Researcher: The target is a DUF2190 family protein from Helicobacter, possibly just one domain of it. Its site combines strands and loops, with hydrophobic side chains alongside polar and charged ones.

The target sequence is: MFQDEVRATQALGVAGEPSKAIHSYYNTFAGLASDDNVKFGGFVFSSTDANAKEFEAVGANGGNILGICIKDRAFYGNGVSAAVPKGMPITICNAGNVYIETEKVAKRGQSVEVDTTTGEVTFADAAGANASGWYVVVGNATAAKGVIEISTAKL

The starting design, a 69-residue minibinder, is: HDGYMSLEESRRLARMFVDFFLRDDVRRGKISRRKARRIRRKYYRAVRGRRFKDGVEIAESVVDFIRQN

In silico complex, binder last:
């Protein structure tokens, strides 16, 4: 009945949530958070530890970009904490549309760049050496801070 | 003091982990839903009395069990 008033003033979405539920191009796979730097809505990387198992993923000091850690409500509930405990299973999205939070200005069409050492995300008009394969679909306009939507589908 | 999680916590996490990885295999088309339910049941039974040290050991146990079944 009165659902319309909530929608008009709310933020774009919650970091780490898929923005589109029905797109067939979504691809996810399971992994294990193996450092203390994994967070929902953050990029995760392969482990550089020589003894690491293939399912291990890290949020910093990583190798290859694996994708974005998305929140699985069945296993993590509805809490607002972004931090993923080390040693817990995670869902990694490497294709689709996801909300992320950023302190930086992001504009539609920019390449999402990620530093695998720090996990820091930046945005560039052209894909560079740190390109993640993700692009900004809905930016944060005039605010440098907020939730944006990114996608592995180029505009 | 022996570096192992309690039996209760080990069971809770092992069940959570196998559910997590089996759902992934079903979603990716690697196994059927029927086969996943069978593997889940077998794994739950296999680890009922087992204590684990950490999540890496649990995940390795799960991945190996799924591959063997």
């Amino acid at each position: 009945m009165f659902q319309d008033e909530v929608r008009a003033t709310q933020a774009l979405g919650v970091a780490g949530e898929p923005s589109k539920a029905i797109h067939s191009y979504y691809n996810t796979f399971a992994g294990l958070a193996s450092d203390d730097n994994v967070k929902f809505g953050g990029f995760v990387f392969s482990s550089t530890d020589a003894n690491a198992k293939e399912f291990e993923a890290v949020g910093a000091n990583g190798g290859n970009i694996l994708g974005i850690c998305i929140k699985d409500r069945a296993f993590y509930g509805n809490g607002v904490s972004a931090a993923v405990p080390k040693g817990m299973p995670i869902t990694i999205c490497n294709a689709g549309n996801v909300y992320i939070e950023t302190e930086k200005v992001a504009k539609r069409g920019q390449s999402v760049e990620v530093d695998t050492t720090t996990g820091e995300v930046t945005f560039a008009d052209a894909a560079g050496a740190n390109a993640s394969g993700w692009y900004v679909v809905v930016g944060n306009a005039t605010a440098a801070k907020g939730v944006i939507e990114i996608s592995t589908a180029k505009l | 003091h022996d570096g192992y999680m309690s039996l209760e916590e080990s069971r809770r996490l092992a069940r959570m982990f196998v559910d997590f990885f089996l759902r992934d295999d079903v979603r990716r088309g690697k196994i059927s839903r029927r086969k996943a339910r069978r593997i889940r049941r077998k794994y739950y039974r296999a680890v009922r009395g087992r204590r684990f040290k950490d999540g890496v050991e649990i995940a390795e146990s799960v991945v190996d069990f799924i591959r063997q079944n």

How do they meet?

Modeller: The structures and binding effects we discuss are all predicted, not measured. Binder helix 1 lies against the target's strand residues Thr28 to Leu32 and Met88 to Thr91, and its loop residues Asp72 and Phe75. Binder helix 3 meets target Leu32 and the loop carrying Lys53 and Phe55. Each step is compared with the parent, the best design so far.

Researcher: What does valine 56 to threonine do in binder helix 3?

Modeller: It is predicted to be neutral, so the parent stays. Valine rests against target Leu32, while the similarly sized but more polar threonine rests against Phe55.

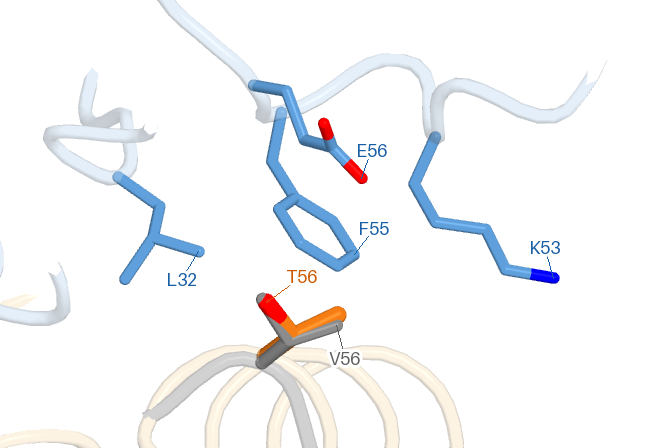
Valine 56 to threonine, with the old side chain gray, the new one orange, and target Leu32, Phe55 and Glu56 blue. The close-ups each come from a single predicted structure, whose polar contacts are dashed; the text follows the consensus of the predictions, so the two can differ.

Researcher: And leucine 13 to glutamate with phenylalanine 20 to isoleucine, in helix 1?

Modeller: The pair is predicted to be deleterious. Leu13 packs against target Met88, which glutamate only grazes. Ile20 keeps target Phe75 and Pro89 but loses the ring's contacts with Ala30, Asp72, Ile90 and Thr91. Reduced hydrophobic packing is a plausible cause, though neither substitution is isolated.

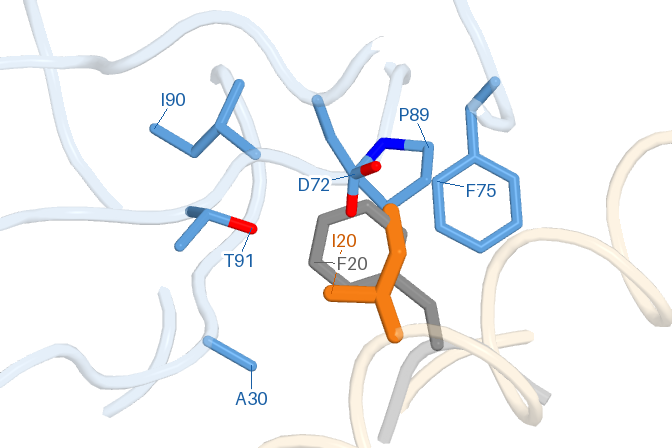
Phenylalanine 20 to isoleucine near target Ala30, Phe75 and Pro89.

Researcher: What about arginine 27 to isoleucine, further along that helix?

Modeller: This substitution is predicted to be neutral. The hydrogen bond to target Thr28 disappears, while binder Arg28 gains one to target Asn27, perhaps compensating.

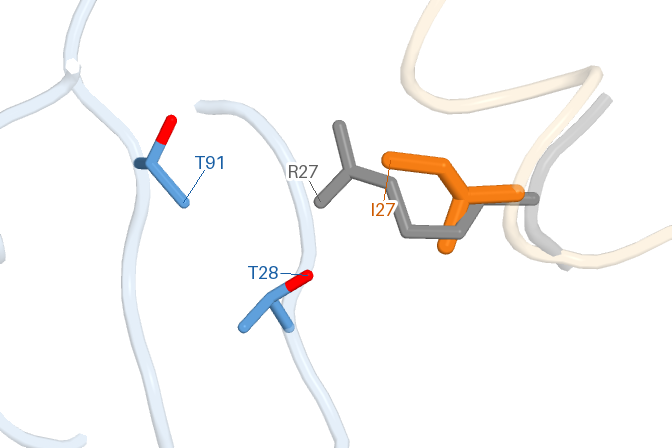
Arginine 27 to isoleucine near target Thr28 and Thr91.

Researcher: Phenylalanine 21 to glutamate, also in helix 1?

Modeller: That is predicted to be strongly deleterious. The parent's ring sits against target Ala30 and Phe55, whereas the variant cannot be placed reliably. This nonpolar patch probably offers a carboxylate nothing to replace its surrounding water.

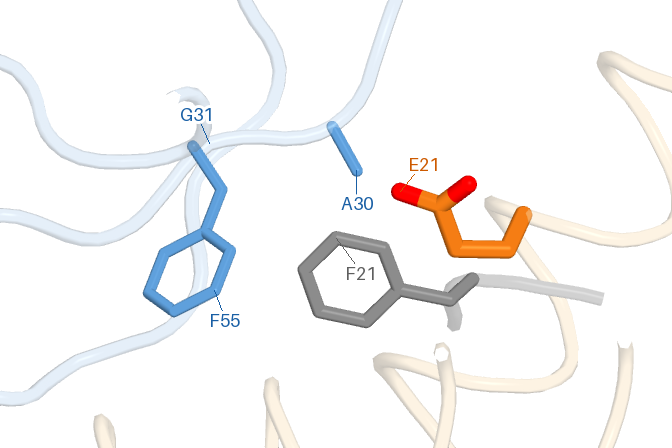
Phenylalanine 21 to glutamate near target Ala30, Gly31 and Phe55.

Researcher: How does arginine 23 to histidine fare in the same helix?

Modeller: It is predicted to be neutral. Histidine gives up the salt bridge to target Asp72, keeps Phe75 and adds Ala74, so the salt bridge appears dispensable here.

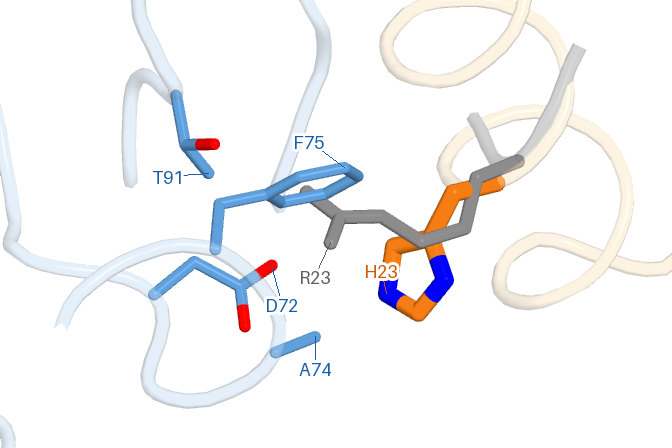
Arginine 23 to histidine near target Asp72, Ala74 and Phe75.

Researcher: And phenylalanine 20 to arginine with arginine 23 to glutamine?

Modeller: Together they are predicted to be neutral. Arg20 still lies against target Phe75, Pro89 and Ile90, and hydrogen-bonds to Thr91 and the Pro89 backbone. Gln23 loses the bridge to target Asp72. Arginine's long stem and polar tip may offset what is lost.

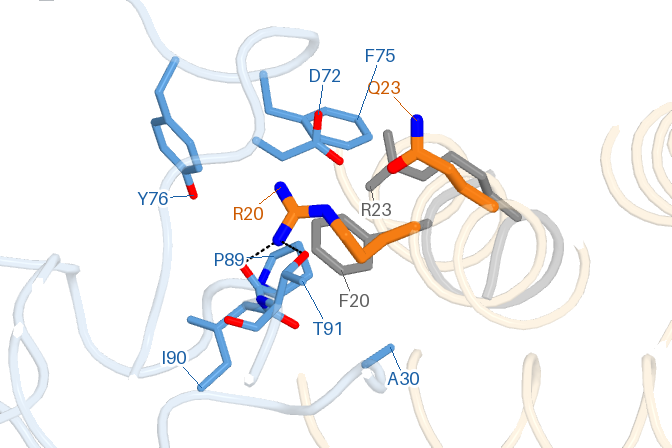
Phenylalanine 20 to arginine and arginine 23 to glutamine near target Asp72, Phe75, Pro89 and Thr91.

Researcher: What about phenylalanine 20 to proline alone?

Modeller: This too is predicted to be neutral. Proline retains only target Phe75, and binder Asp19 loses its contact with that ring. Since proline also tends to disturb helices, the contacts do not explain this tolerance.

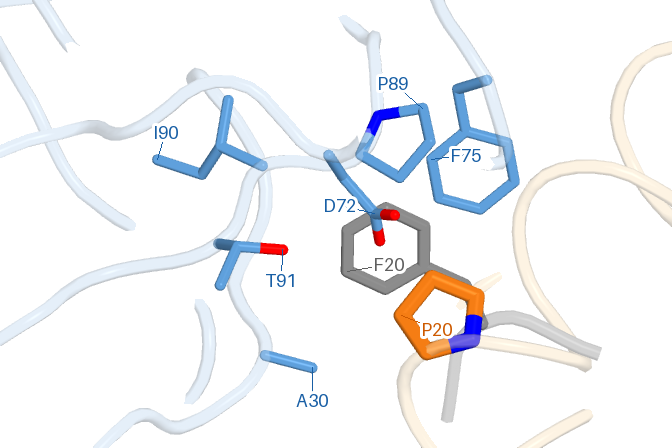
Phenylalanine 20 to proline near target Phe75, Pro89 and Ile90.

Researcher: Phenylalanine 17 to leucine in helix 1, with arginine 67 to proline in helix 3?

Modeller: The step is predicted to be deleterious. Leu17 keeps target Leu32 and Pro89 but loses Met88. Arg67 only brushes target Glu54, and proline makes no lasting contact. The cost could come from thinner packing, a disturbed helix, or both.

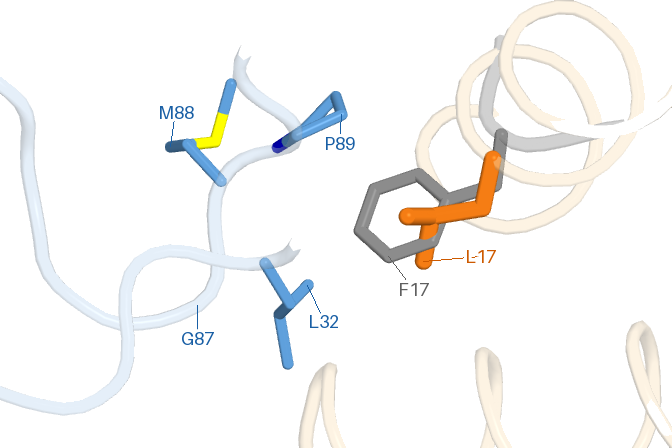
Phenylalanine 17 to leucine near target Leu32, Met88 and Pro89.

Researcher: What does valine 56 to histidine do?

Modeller: It is predicted to be beneficial, and this design becomes the parent. Histidine keeps valine's contact with target Leu32, adds Phe55 and Glu56, and hydrogen-bonds to that glutamate. A ring with polar nitrogens seems to suit this boundary between hydrophobic and acidic surface. Elsewhere, binder Asp24 loses its contacts with target Ala30.

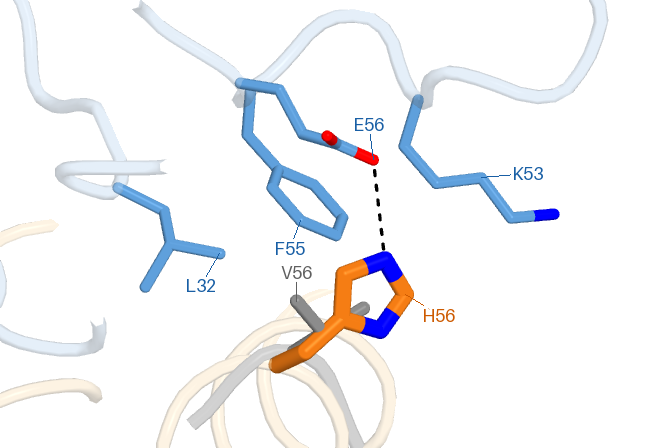
Valine 56 to histidine near target Leu32, Phe55 and Glu56.

Researcher: And histidine 56 to tyrosine?

Modeller: Tyrosine is predicted to be deleterious, so histidine stays. The longer side chain reaches target Lys86 and hydrogen-bonds to the Ser34 backbone, but gives up Phe55 and the hydrogen bond to Glu56. The new partners apparently do not make up for the old.

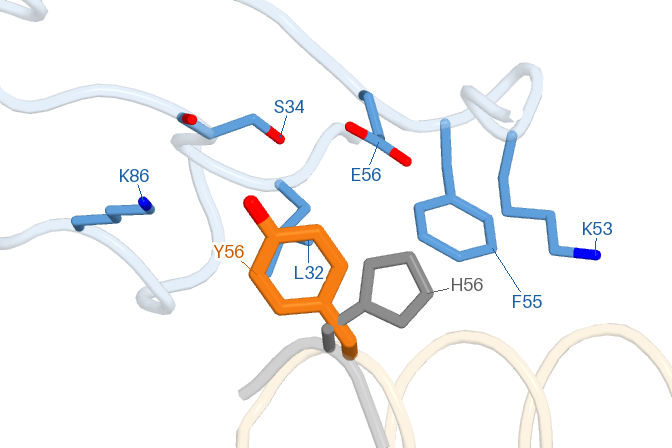
Histidine 56 to tyrosine near target Ser34, Phe55, Glu56 and Lys86.

Researcher: Aspartate 19 to isoleucine with phenylalanine 20 to tryptophan, in helix 1?

Modeller: The combination is predicted to be deleterious. Ile19 largely loses aspartate's contact with target Phe75. Trp20 gains hydrogen bonds to target Thr91 and the Ile90 backbone but leaves Asp72, and binder Met16 loses target Tyr76. Either substitution could be responsible.

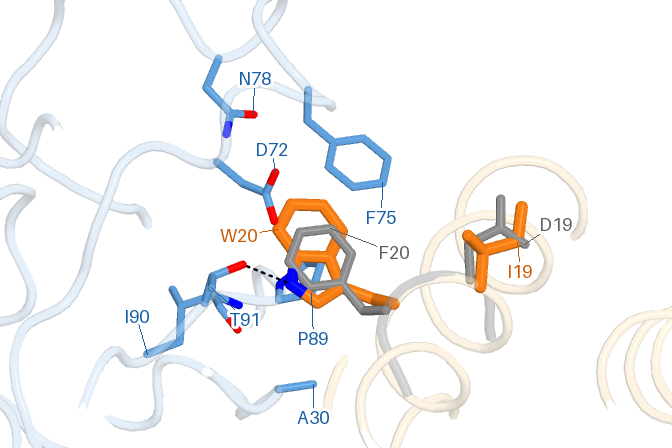
Phenylalanine 20 to tryptophan and aspartate 19 to isoleucine near target Phe75, Ile90 and Thr91.

Researcher: What about glutamine 68 to arginine, at the end of helix 3?

Modeller: It is predicted to be neutral, which fits a position where neither side chain consistently reaches the target.

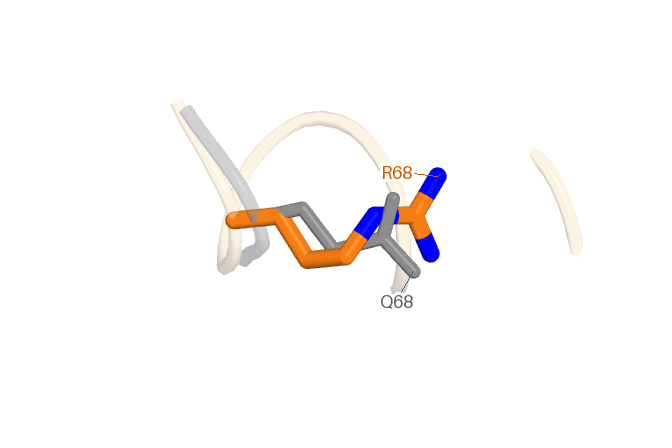
Glutamine 68 to arginine, with no target residue close enough to draw.

Researcher: And arginine 27 to leucine?

Modeller: Leucine is predicted to be deleterious. In this parent, Arg27 packs against target Thr28 and hydrogen-bonds to its side chain and backbone, and leucine does none of that. Isoleucine is tolerated in the starting design, so the cost may depend on the arginine's closer engagement here, or on the replacement's shape.

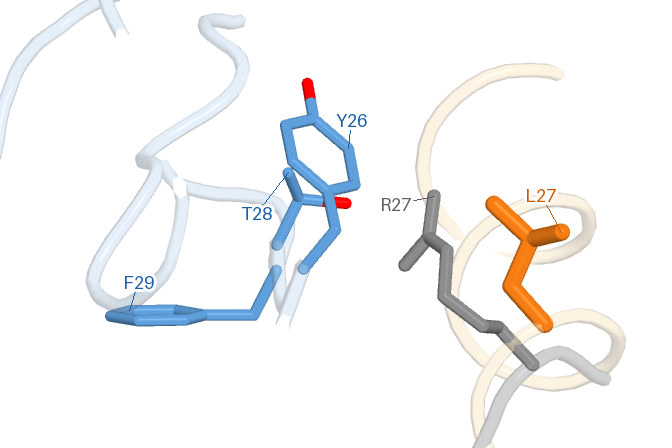
Arginine 27 to leucine near target Tyr26, Thr28 and Phe29.

Researcher: Arginine 27 to lysine, together with glutamate 60 to aspartate in helix 3?

Modeller: These are predicted to be neutral as a pair. Lys27 preserves the hydrogen bonds to target Thr28, and Asp60 the salt bridge to target Lys53, although their packing against Thr28 and Phe55 goes. Keeping the polar interactions may be enough.

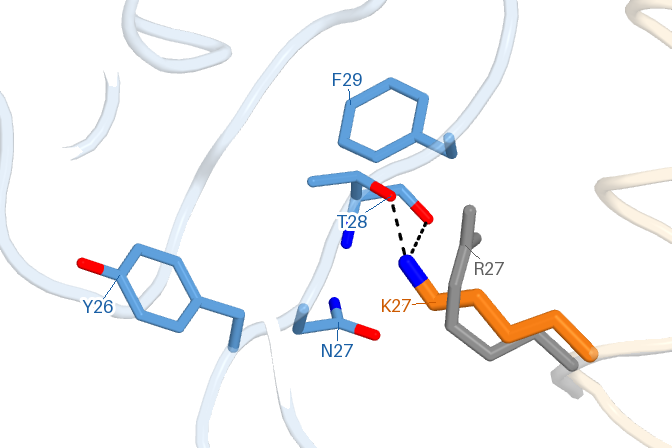
Arginine 27 to lysine near target Asn27, Thr28 and Phe29.

Researcher: How about arginine 23 to lysine in helix 1, with alanine 59 to isoleucine in helix 3?

Modeller: That step is predicted to be strongly deleterious. In the parent, Arg23 bonds with target Asp72 and Thr91, and Ala59 sits against target Phe55. The variant has no dependable bound arrangement. Crowding by the branched isoleucine is plausible, but lysine's share is unknown.

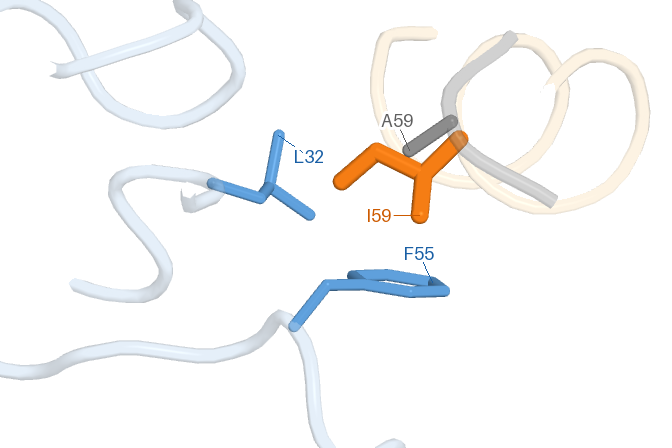
Alanine 59 to isoleucine, laid onto the parent's pose, near target Leu32 and Phe55.

Researcher: Histidine 56 to asparagine with alanine 59 to serine?

Modeller: This pair is also predicted to be strongly deleterious, and its placement on the target is uncertain. Both parent residues touch target Phe55, and His56 also engages target Leu32 and Glu56. Small polar side chains may cover that largely hydrophobic patch poorly.

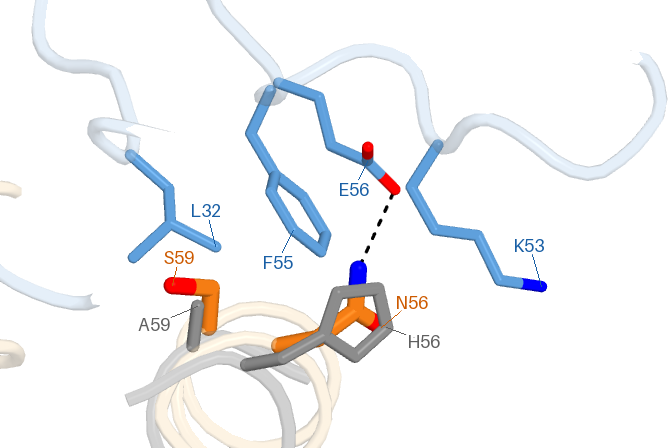
Histidine 56 to asparagine and alanine 59 to serine near target Leu32, Phe55 and Glu56.

Researcher: And phenylalanine 20 to valine with histidine 56 to proline?

Modeller: Their joint effect is predicted to be strongly deleterious. Val20 retains only target Pro89, and Pro56 only target Leu32, without the hydrogen bond to Glu56. Both helices lose contacts at once, and proline may also strain helix 3.

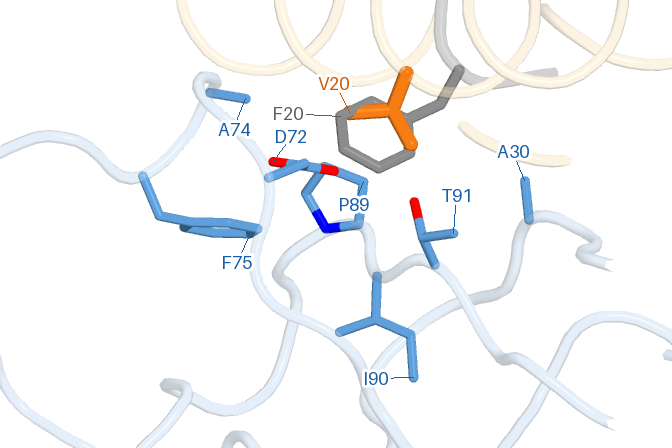
Phenylalanine 20 to valine near target Phe75, Pro89 and Thr91.

Researcher: What about aspartate 19 to tryptophan with alanine 59 to phenylalanine?

Modeller: They are predicted to be strongly deleterious together. Trp19 adds target Asp72 to Phe75, and Phe59 extends from target Phe55 to Ala30, Gly31 and Leu32. However, binder Phe21 loses target Phe55, which suggests that the added bulk displaces existing packing.

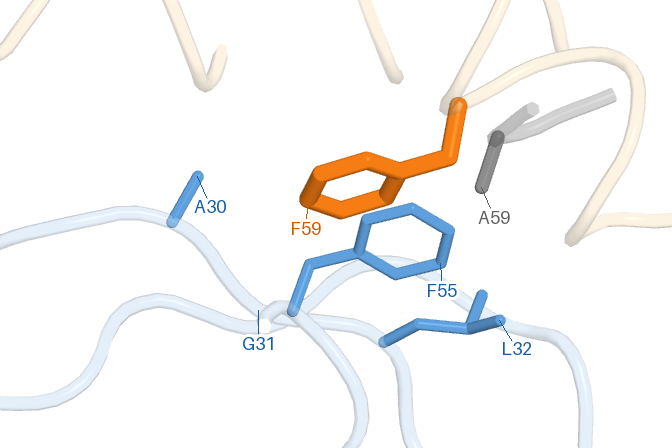
Alanine 59 to phenylalanine near target Ala30, Gly31, Leu32 and Phe55.

Researcher: Aspartate 25 to alanine in helix 1, with arginine 67 to lysine in helix 3?

Modeller: The pair is predicted to be beneficial, and both are carried forward. Neither position has a lasting target contact before or after, but binder Asp24 regains its packing against target Ala30 and its hydrogen bond to that backbone. Alanine favors helices and may help position its neighbor, though the two substitutions' effects cannot be separated.

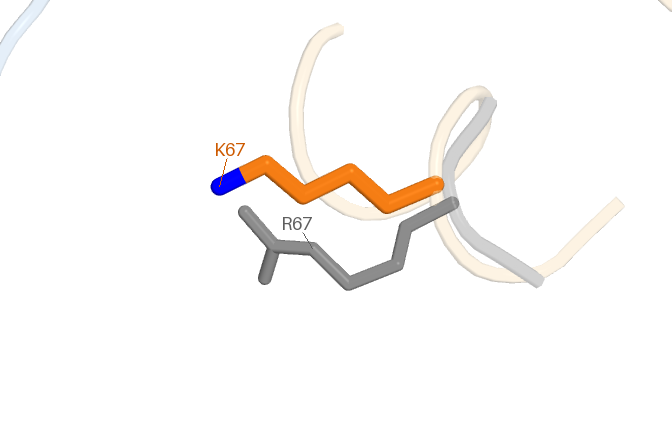
Arginine 67 to lysine, with no target residue close enough to draw.

Researcher: Which design is best overall?

Modeller: The one combining valine 56 to histidine, aspartate 25 to alanine and arginine 67 to lysine. Relative to the start, the combination is predicted to be strongly beneficial, with moderate confidence in the modelled interface.

Its sequence is: HDGYMSLEESRRLARMFVDFFLRDAVRRGKISRRKARRIRRKYYRAVRGRRFKDGHEIAESVVDFIKQN

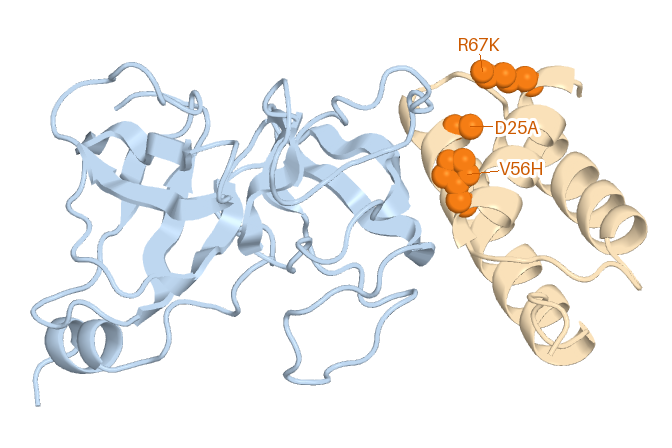
The final complex, with the target pale blue, the binder pale orange, and side chains that differ from the start as orange spheres.

Researcher: So what does this target want from a binder?

Modeller: The predictions favor a hydrophobic center with polar edges. On helix 1, Leu13, Met16 and Phe17 cover the patch around target Met88, and Phe21 covers target Ala30. Phe20 spans target Phe75 and Pro89, but its requirements are unclear: proline and a pair including arginine are tolerated, while pairs including isoleucine, valine or tryptophan are not.

On helix 3, they favor histidine at 56, which both packs and hydrogen-bonds to target Glu56, and alanine at 59 beside target Phe55, although every alternative at 59 comes with a second substitution. At the edges, they support a long hydrogen-bond donor at 27 for target Thr28, an acid at 60 for target Lys53, and Asp24 against the target's Ala30 backbone, with Ala25 and Lys67 kept as a pair. They disfavor glutamate at 21, tyrosine in place of His56, leucine at 27, and combinations that put bulk or polarity at 59.